The surface this nanobody covered on its target, a DDE-type integrase/transposase/recombinase from Bacilli, was made mostly of β-strands, with a short loop at one side. It offered hydrophobic side chains, a few charges and backbone groups available for hydrogen bonding. All the structures, and every shift in binding described here, came from computation rather than experiment.

The target sequence was: KKFKPGYSLSDHINRKNLIQTEPTKKNKVWSTDITYIPTQQGRDYLSTIMDRYTKKVIAWDLGKRMTVELVQKTLNKAIKSQDYPEAVILHSDQGSQYTSLEYEELLKYYGMTHSFSR

The starting nanobody sequence was: QVQLQESGGGLVQPGGSLRLSCAASGSIFRISFFGWYRQDPGKGRELVALIIGGDSTLYAGSVKGRFTISRDNAKNTVYLEMSSLKPEDTAVYYCNAIRKSGLLDQKFFWGQGTQVTVSS

Backbone model:
């Protein structure tokens, strides 16, 4: 009988804010977030990644749904645009798109560390 | 609580230029995003441009390279500089502001709109 720990217990305990001080150069800490953008059909979702040192949005995407695919696309764009930097900390809220196994595996693939707010 | 007033619309010929202005007043210090939308009759509002935090800007593909959004904080005014105008740019243009306190707490503010007509 296989047991997989409940994500809610594991997520709560293991998800911490790792940002103690603001970074001193680019491509050390990135923030990502989703903002609702009003449309006639309801809302689009703007996924952004911002460099916390430069304060510039380095990648964004729009989607009709708040999905893991949307935030994965945004992350891939950011990584490529900055020429594959190493050891970046990604800071996000604990939305299901960011806590999903698929998203965590992509961060691991890029050698990134995941920091959480809330 | 936030009031937005657009101006600057009008009739121009193809290839012409206009500058739209949006004067903002009220509780504007908490605004996360300012933007411009446009709407053709019988269609939904489409995003044209946003000012995203940290001086980043976002443009619809159809206007990139031709339109520029900017903000004058001293005047609490957002601008849309439009150049190389095409008949397809004909629409009512709306200024928009978004106050975001969290993912589930976003408020939207709209102006009344200003008509832009591009025709010969």
């Amino acid at each position: 009988k296989k047991f997989k720990p409940g994500y809610s217990l594991s997520d709560h305990i293991n998800r911490k804010n790792l940002i103690q001080t603001e970074p001193t150069k680019k491509n050390k800490v990135w923030s990502t977030d989703i903002t609702y953008i009003p449309t006639q059909q309801g809302r689009d979702y703007l996924s952004t990644i911002m460099d916390r040192y430069t304060k510039k949005v380095i990648a964004w995407d729009l989607g009709k749904r708040m999905t893991v695919e949307l935030v994965q696309k945004t992350l891939n764009k950011a990584i490529k645009s900055q020429d594959y930097p190493e050891a970046v900390i990604l800071h996000s809220d604990q939305g299901s798109q960011y806590t999903s196994l698929e998203y965590e595996e992509l961060l691991k693939y890029y050698g990134m560390t995941h920091s959480f707010s809330r | 609580q936030v009031q937005l007033q657009e101006s600057g619309g009008g009739l121009v010929q193809p290839g012409g230029s206009l500058r739209l202005s949006c004067a903002a007043s009220g509780s504007i210090f908490r605004i996360s995003f300012f933007g411009w939308y446009r709407q053709d009759p019988g269609k939904g509002r489409e995003l044209v441009a946003l000012i995203i935090g940290g001086d980043s800007t976002l443009y619809a593909g159809s206007v990139k390279g031709r339109f520029t959004i900017s903000r004058d904080n001293a005047k609490n005014t957002v601008y849309l500089e439009m150049s190389s105008l095409k008949p397809e740019d004909t629409a009512v243009y709306y200024c928009n502001a978004i106050r975001k306190s969290g993912l589930l707490d976003q408020k939207f503010f709209w102006g009344q709109g200003t008509q832009v007509t591009v025709s010969s």

Residues are numbered sequentially along each chain, without an antibody scheme, and substitutions always refer to the binder. At the start, CDR2 lay against target V57 and W60. CDR3 ran along target D33 to P38, helped by F33 from CDR1, while the framework met target P38 and Q40. Each mutant was built on, and compared with, the best design so far, which I call the working design.

The S56A/L58I change, in CDR2, seemed to help predicted binding. Alanine gave up the serine's hydrogen bond to the backbone of target V57, but I58 kept the contact with target W60 and also reached L46. Binder L50 settled against target I37, while binder W110 left target P38. Better hydrophobic packing may have outweighed the lost bond. This became the working design.

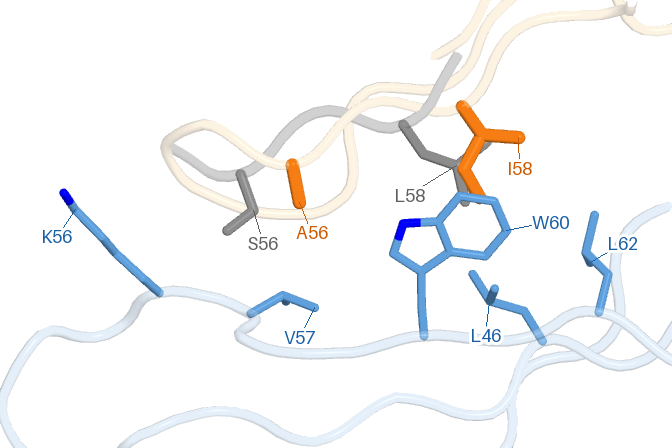
L58I and S56A near target L46, V57 and W60, with old side chains gray, new ones orange and target residues blue. The close-ups each come from a single predicted structure, whose polar contacts are dashed; a bond that most other predictions lack is treated as absent in the text.

F33D/Q106L gave a large predicted loss of affinity. In CDR1, the phenylalanine had covered target T35 and L46, whereas aspartate found no steady partner. In CDR3, leucine still lay against target Y36 but could not make the glutamine's hydrogen bond to its backbone. The pose shifted, and binder I52 lost target L46 and W60. Either substitution could have been responsible.

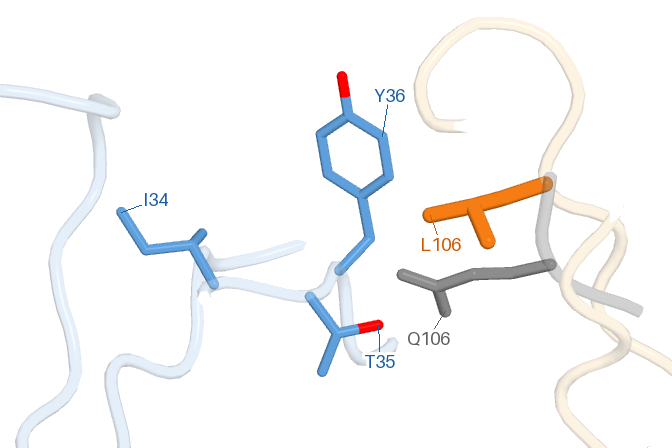
Q106L beside target I34, T35 and Y36.

All told, K100T/F108R was predicted to bind more weakly. Binder K100 had formed a salt bridge with target D33 and hydrogen bonds to T35 and the I34 backbone, all out of reach for the short threonine. R108 preserved the phenylalanine's contacts with target Y36 and P38 and added a bond to the Y36 backbone, so losing the lysine seemed the likelier cause.

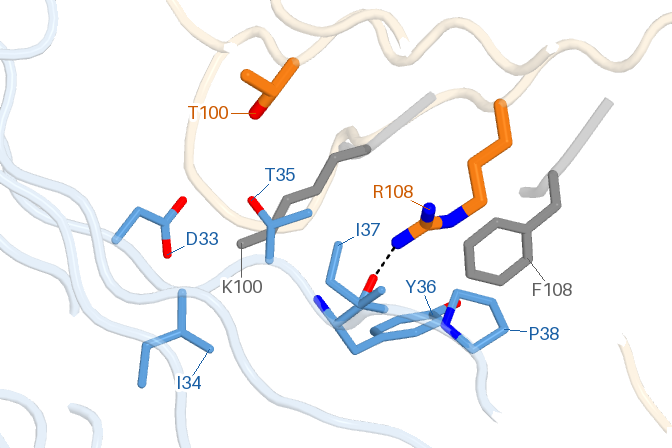
F108R and K100T along target D33 to P38.

Against the working design, T57G/Q106E likely lost on binding. Binder T57 had only grazed target W60, and glutamate reproduced the glutamine's contacts with target T35 and Y36, so the contacts did not explain the result. Glycine may have loosened CDR2, or the new negative charge may have been costly to bury.

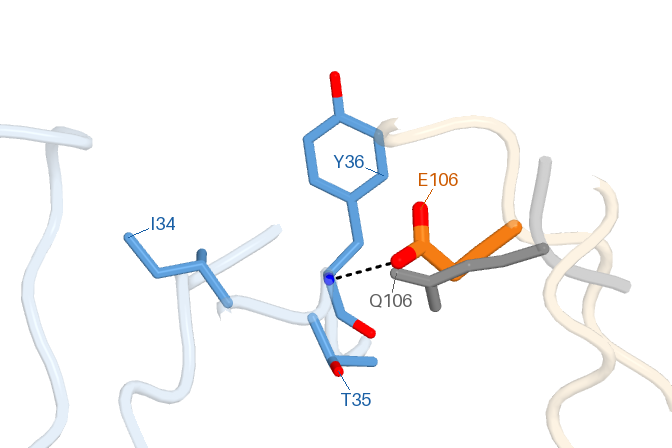
Q106E beside target I34, T35 and Y36.

For F33N/L50W/F108V, predicted affinity was badly compromised. N33 lost target L46 and barely reached T35, while V108 lost target Y36 and only skimmed P38. The tryptophan in CDR2 kept the leucine's contact with target I37 and extended to L46, but that did not rescue a mutant in which two other aromatic rings had been removed.

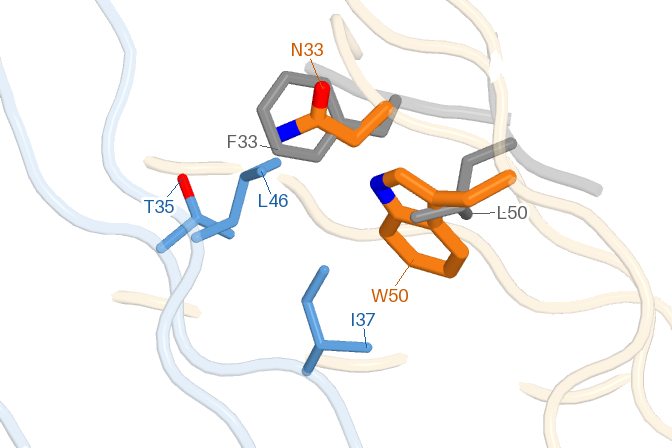
L50W and F33N near target T35, I37 and L46.

F29S/F33I/I52L was expected to bind more tightly than the working design. Position 29 had no steady target contact before or after, and I33 held target T35 while releasing L46. L52 added target V57 to the isoleucine's contacts with L46 and W60. Binder G53 now made a backbone-to-backbone hydrogen bond with target V57, and binder W110 returned to target P38. I suspected a better-seated CDR2, though no substitution was tested alone. All three were carried forward.

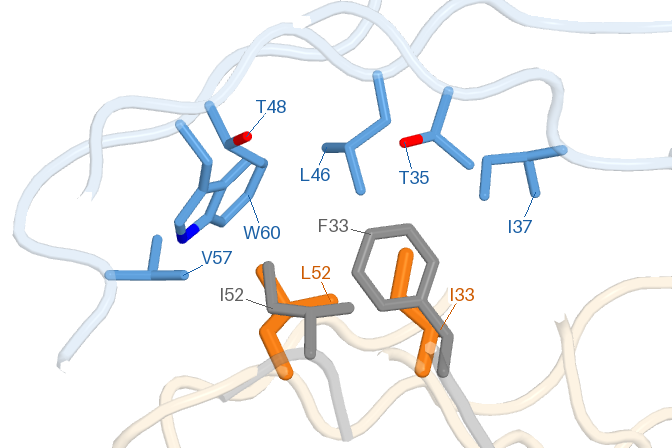
I52L and F33I near target T35, L46, V57 and W60.

The I33R/L103P change appeared to hurt predicted binding. Arginine exchanged the isoleucine's packing against target T35 for a hydrogen bond to it and a salt bridge with target D33, and the CDR3 proline sat closer to target D93 than leucine had. But the pose moved, separating binder R45 and E46 from target Q40, and binder L52 from target L46. The new salt bridge apparently did not repay those losses.

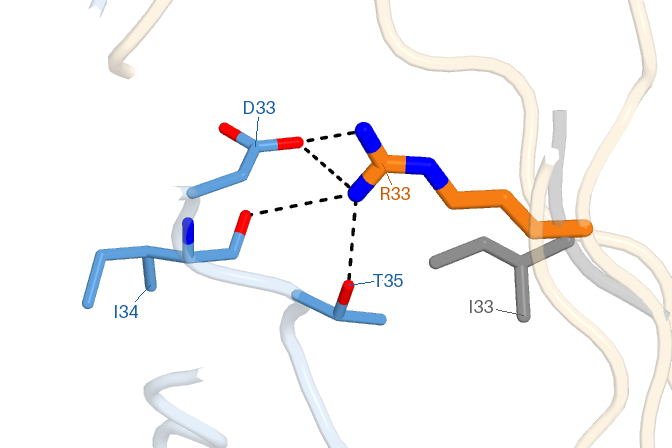
I33R near target D33, I34 and T35, with the old binder laid onto the new pose.

A56R/I58M brought a steep predicted drop in affinity. Locally it looked reasonable: R56 added a backbone hydrogen bond to the alanine's contact with target V57, and M58 reached beyond target L46 and W60 to L62. Elsewhere, binder L50 lost target I37 and binder E46 lost target Q40. Perhaps the long, flexible side chains disturbed the broader fit.

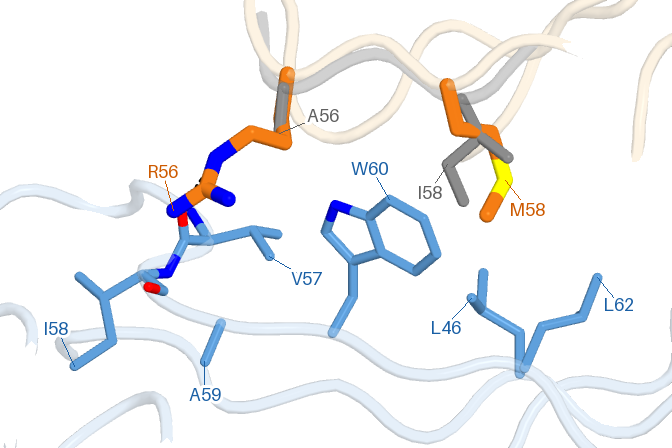
I58M and A56R near target L46, V57, W60 and L62.

Overall, G54R/I98L/Q106M was predicted to bind far more weakly. The CDR2 glycine had brushed target K55 and K56, and arginine found no steady partner in that positively charged neighbourhood. In CDR3, L98 only grazed target T35, where isoleucine had rested, and methionine lost T35 and the bond to the target Y36 backbone. Binder I33 also slipped off target T35, so the hold on that strand seemed to weaken broadly.

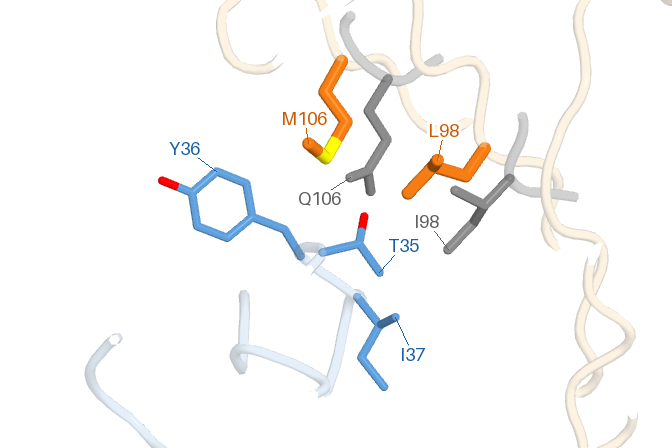
Q106M and I98L beside target T35, Y36 and I37.

G53A/F108P likely tied with the working design on binding. Alanine kept the glycine's hydrogen bond to target V57, which involved only backbone atoms. Proline abandoned the phenylalanine's contact with target P38 at no evident net cost, suggesting that the ring was dispensable. The working design was unchanged.

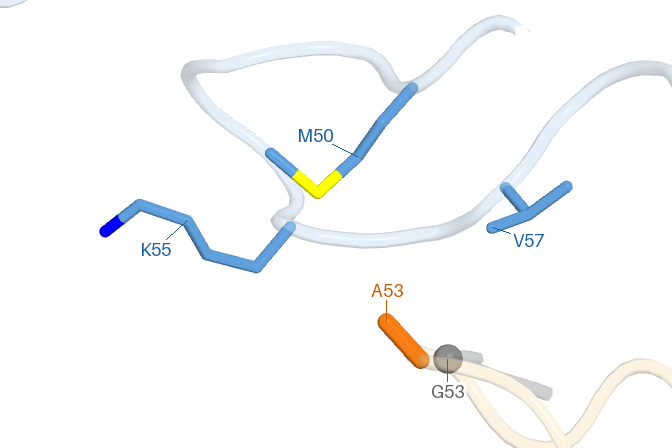
G53A near target M50, K55 and V57.

With L50F/I98L/Q106Y, computed affinity was severely impaired. The original residues had engaged target I37, T35 and Y36, but the mutant could not be placed reliably on the target, so I had no new contacts to interpret. Crowding by two added rings was one possibility.

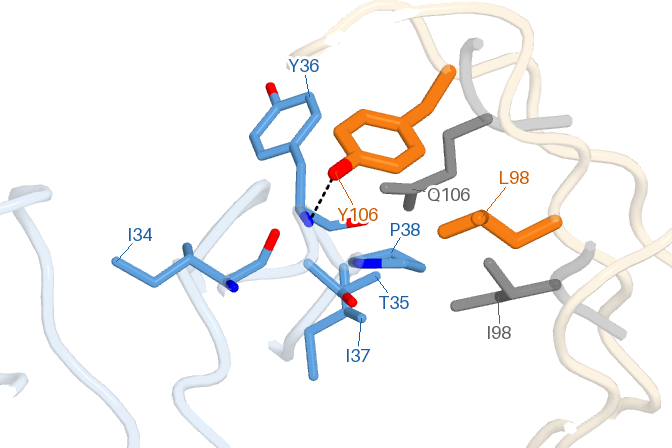
Q106Y and I98L along target I34 to P38.

G53A/F108N was predicted to hold the target more tightly than the working design. A53 again preserved the backbone bond to target V57, and asparagine touched target P38 only lightly where phenylalanine had packed. Since G53A with proline had merely tied, the difference between those mutants lay at position 108. The contacts did not explain it, though asparagine may suit the loop backbone better than proline. Both substitutions were kept.

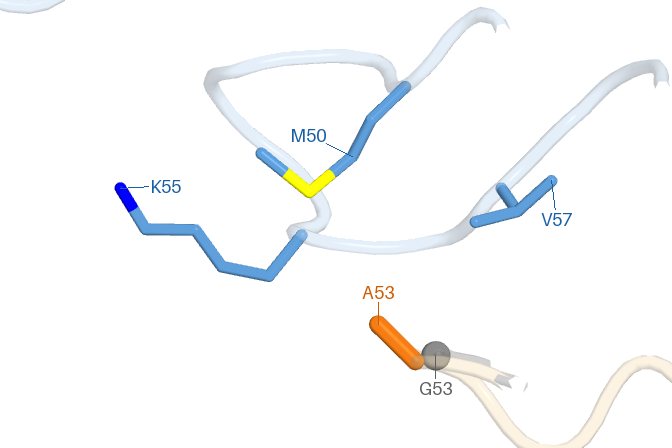
G53A beside target M50, K55 and V57.

The T57K/I58V/K100Q change seemed to do little to predicted binding. K57 grazed target W60 as threonine had, and the smaller V58 kept W60 but lost target L46. Q100 gave up the salt bridge to target D33, yet retained the bond to the I34 backbone and engaged T35. Unlike threonine, glutamine was apparently long enough to stand in for lysine. The mutant was not adopted.

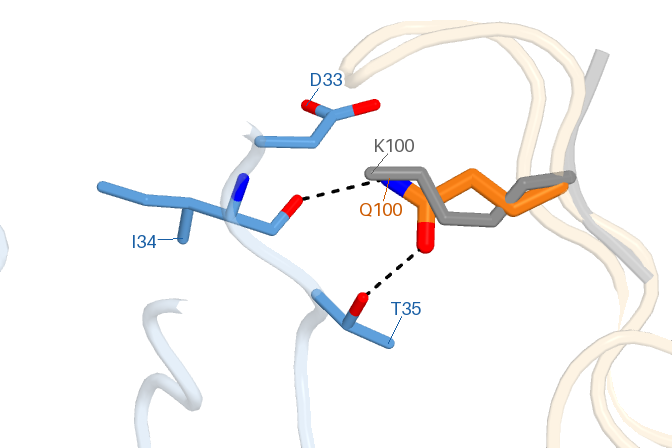
K100Q beside target D33, I34 and T35.

L52I/G54R/T57R produced a predicted loss of affinity. R54 now leaned on target K55, but R57 lost the threonine's light touch on target W60, and I52 held target L46 and V57 without reaching W60. The backbone bond between binder A53 and target V57 also disappeared. Adding positive charge near the target's lysines, or altering the branching at 52, may have unseated CDR2.

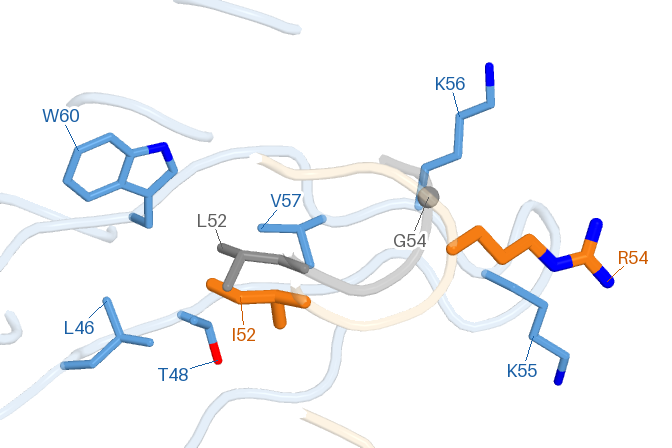
L52I and G54R near target L46, K55, V57 and W60.

On balance, L50Y/I98H was computed to bind much more weakly. Tyrosine still met target I37 and histidine still met target T35, as their aliphatic predecessors had. The visible loss was farther away, in the backbone hydrogen bond between framework R45 and target Q40. The rings may have propped that side of the interface open.

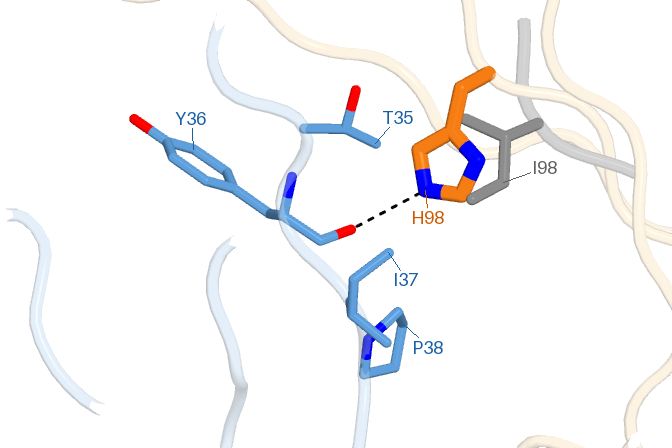
I98H beside target T35 to P38.

Against the working design, L50F/I98F likely lost by a wide margin. F50 stayed on target I37, F98 spread from target T35 onto I37 and P38, and binder Y37 gained a bond to the target P38 backbone. Again, however, binder R45 lost its bond to target Q40. The extra contact suggested crowding rather than a better fit.

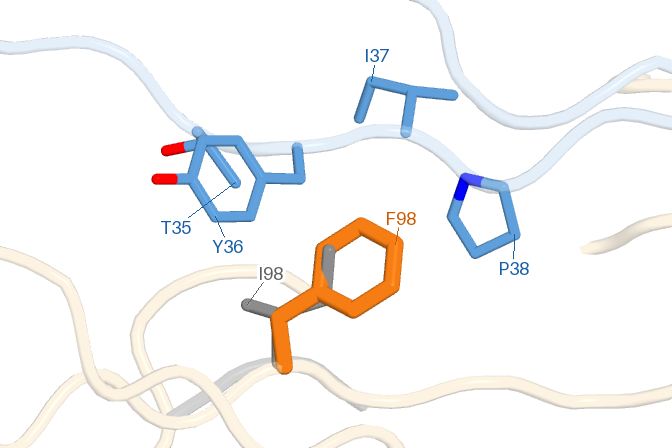
I98F beside target T35 to P38.

For A56T/R99T, predicted affinity improved. Alanine had been scarcely touching target V57, whereas threonine rested against it and hydrogen-bonded to both its backbone and target K56. The backbone of binder G54 also bonded to target K56, although binder L52 lost target W60. Position 99, in CDR3, had no steady contact either way, making T56 the likelier contributor, though an indirect effect of removing arginine remained possible. Both were retained.

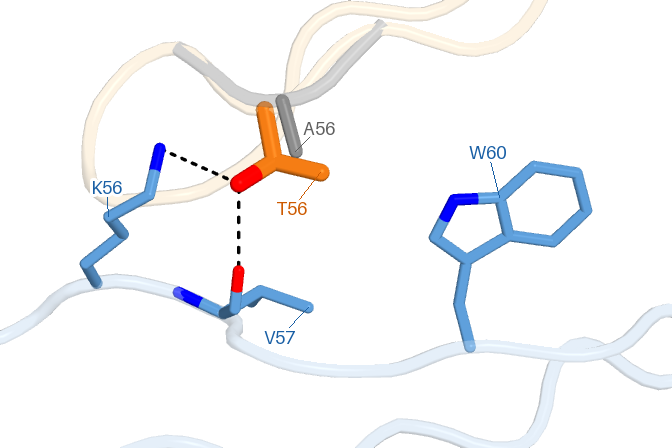
A56T beside target K56, V57 and W60.

That mutant was the best overall, with a confidently modelled interface and far better predicted binding than the start. It carried F29S/F33I/I52L/G53A/S56T/L58I/R99T/F108N.

Its sequence was: QVQLQESGGGLVQPGGSLRLSCAASGSISRISIFGWYRQDPGKGRELVALILAGDTTIYAGSVKGRFTISRDNAKNTVYLEMSSLKPEDTAVYYCNAITKSGLLDQKNFWGQGTQVTVSS

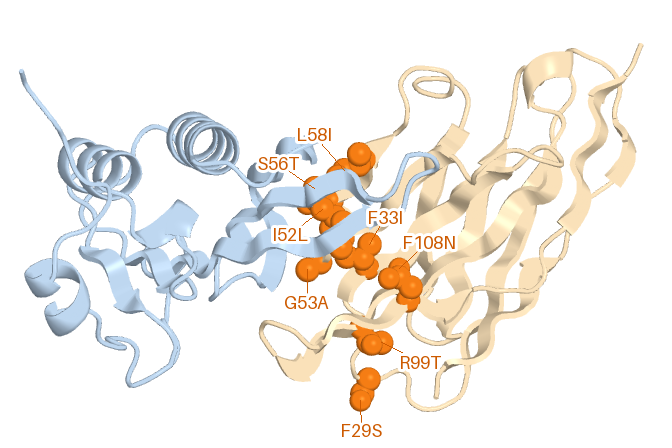
The whole final complex, with the target pale blue, the binder pale orange and side chains that differ from the start as orange spheres.

The predictions favored modest aliphatic side chains over the target's hydrophobic patches, combined with hydrogen bonds to its backbone. In CDR2, that meant L52 and I58 against target L46, V57 and W60, a small residue at 53 bonding through its backbone to target V57, and a short side chain at 56, best of all a threonine engaging target K56 and V57. Along the other strand, they favored a hydrophobic residue at 33 and isoleucine at 98 over target T35, and leucine at 50 over target I37. Position 100 suited a long hydrogen-bond donor, lysine or glutamine, reaching the target I34 backbone, and Q106 supplied the bond to the target Y36 backbone. Framework Y37 and W110 covered target P38, where asparagine sufficed at 108, and framework R45 held the backbone of target Q40.

Predicted binding fell in every mutant with a ring at 50, a replacement for I98 or Q106, a polar or charged residue at 33, or arginine at 54 or 56. These always came with other substitutions, so the individual blame is inferred. Still, the predictions argued against adding bulk or charge to win a local contact, particularly when the backbone bonds to target Q40 or V57 were lost along the way.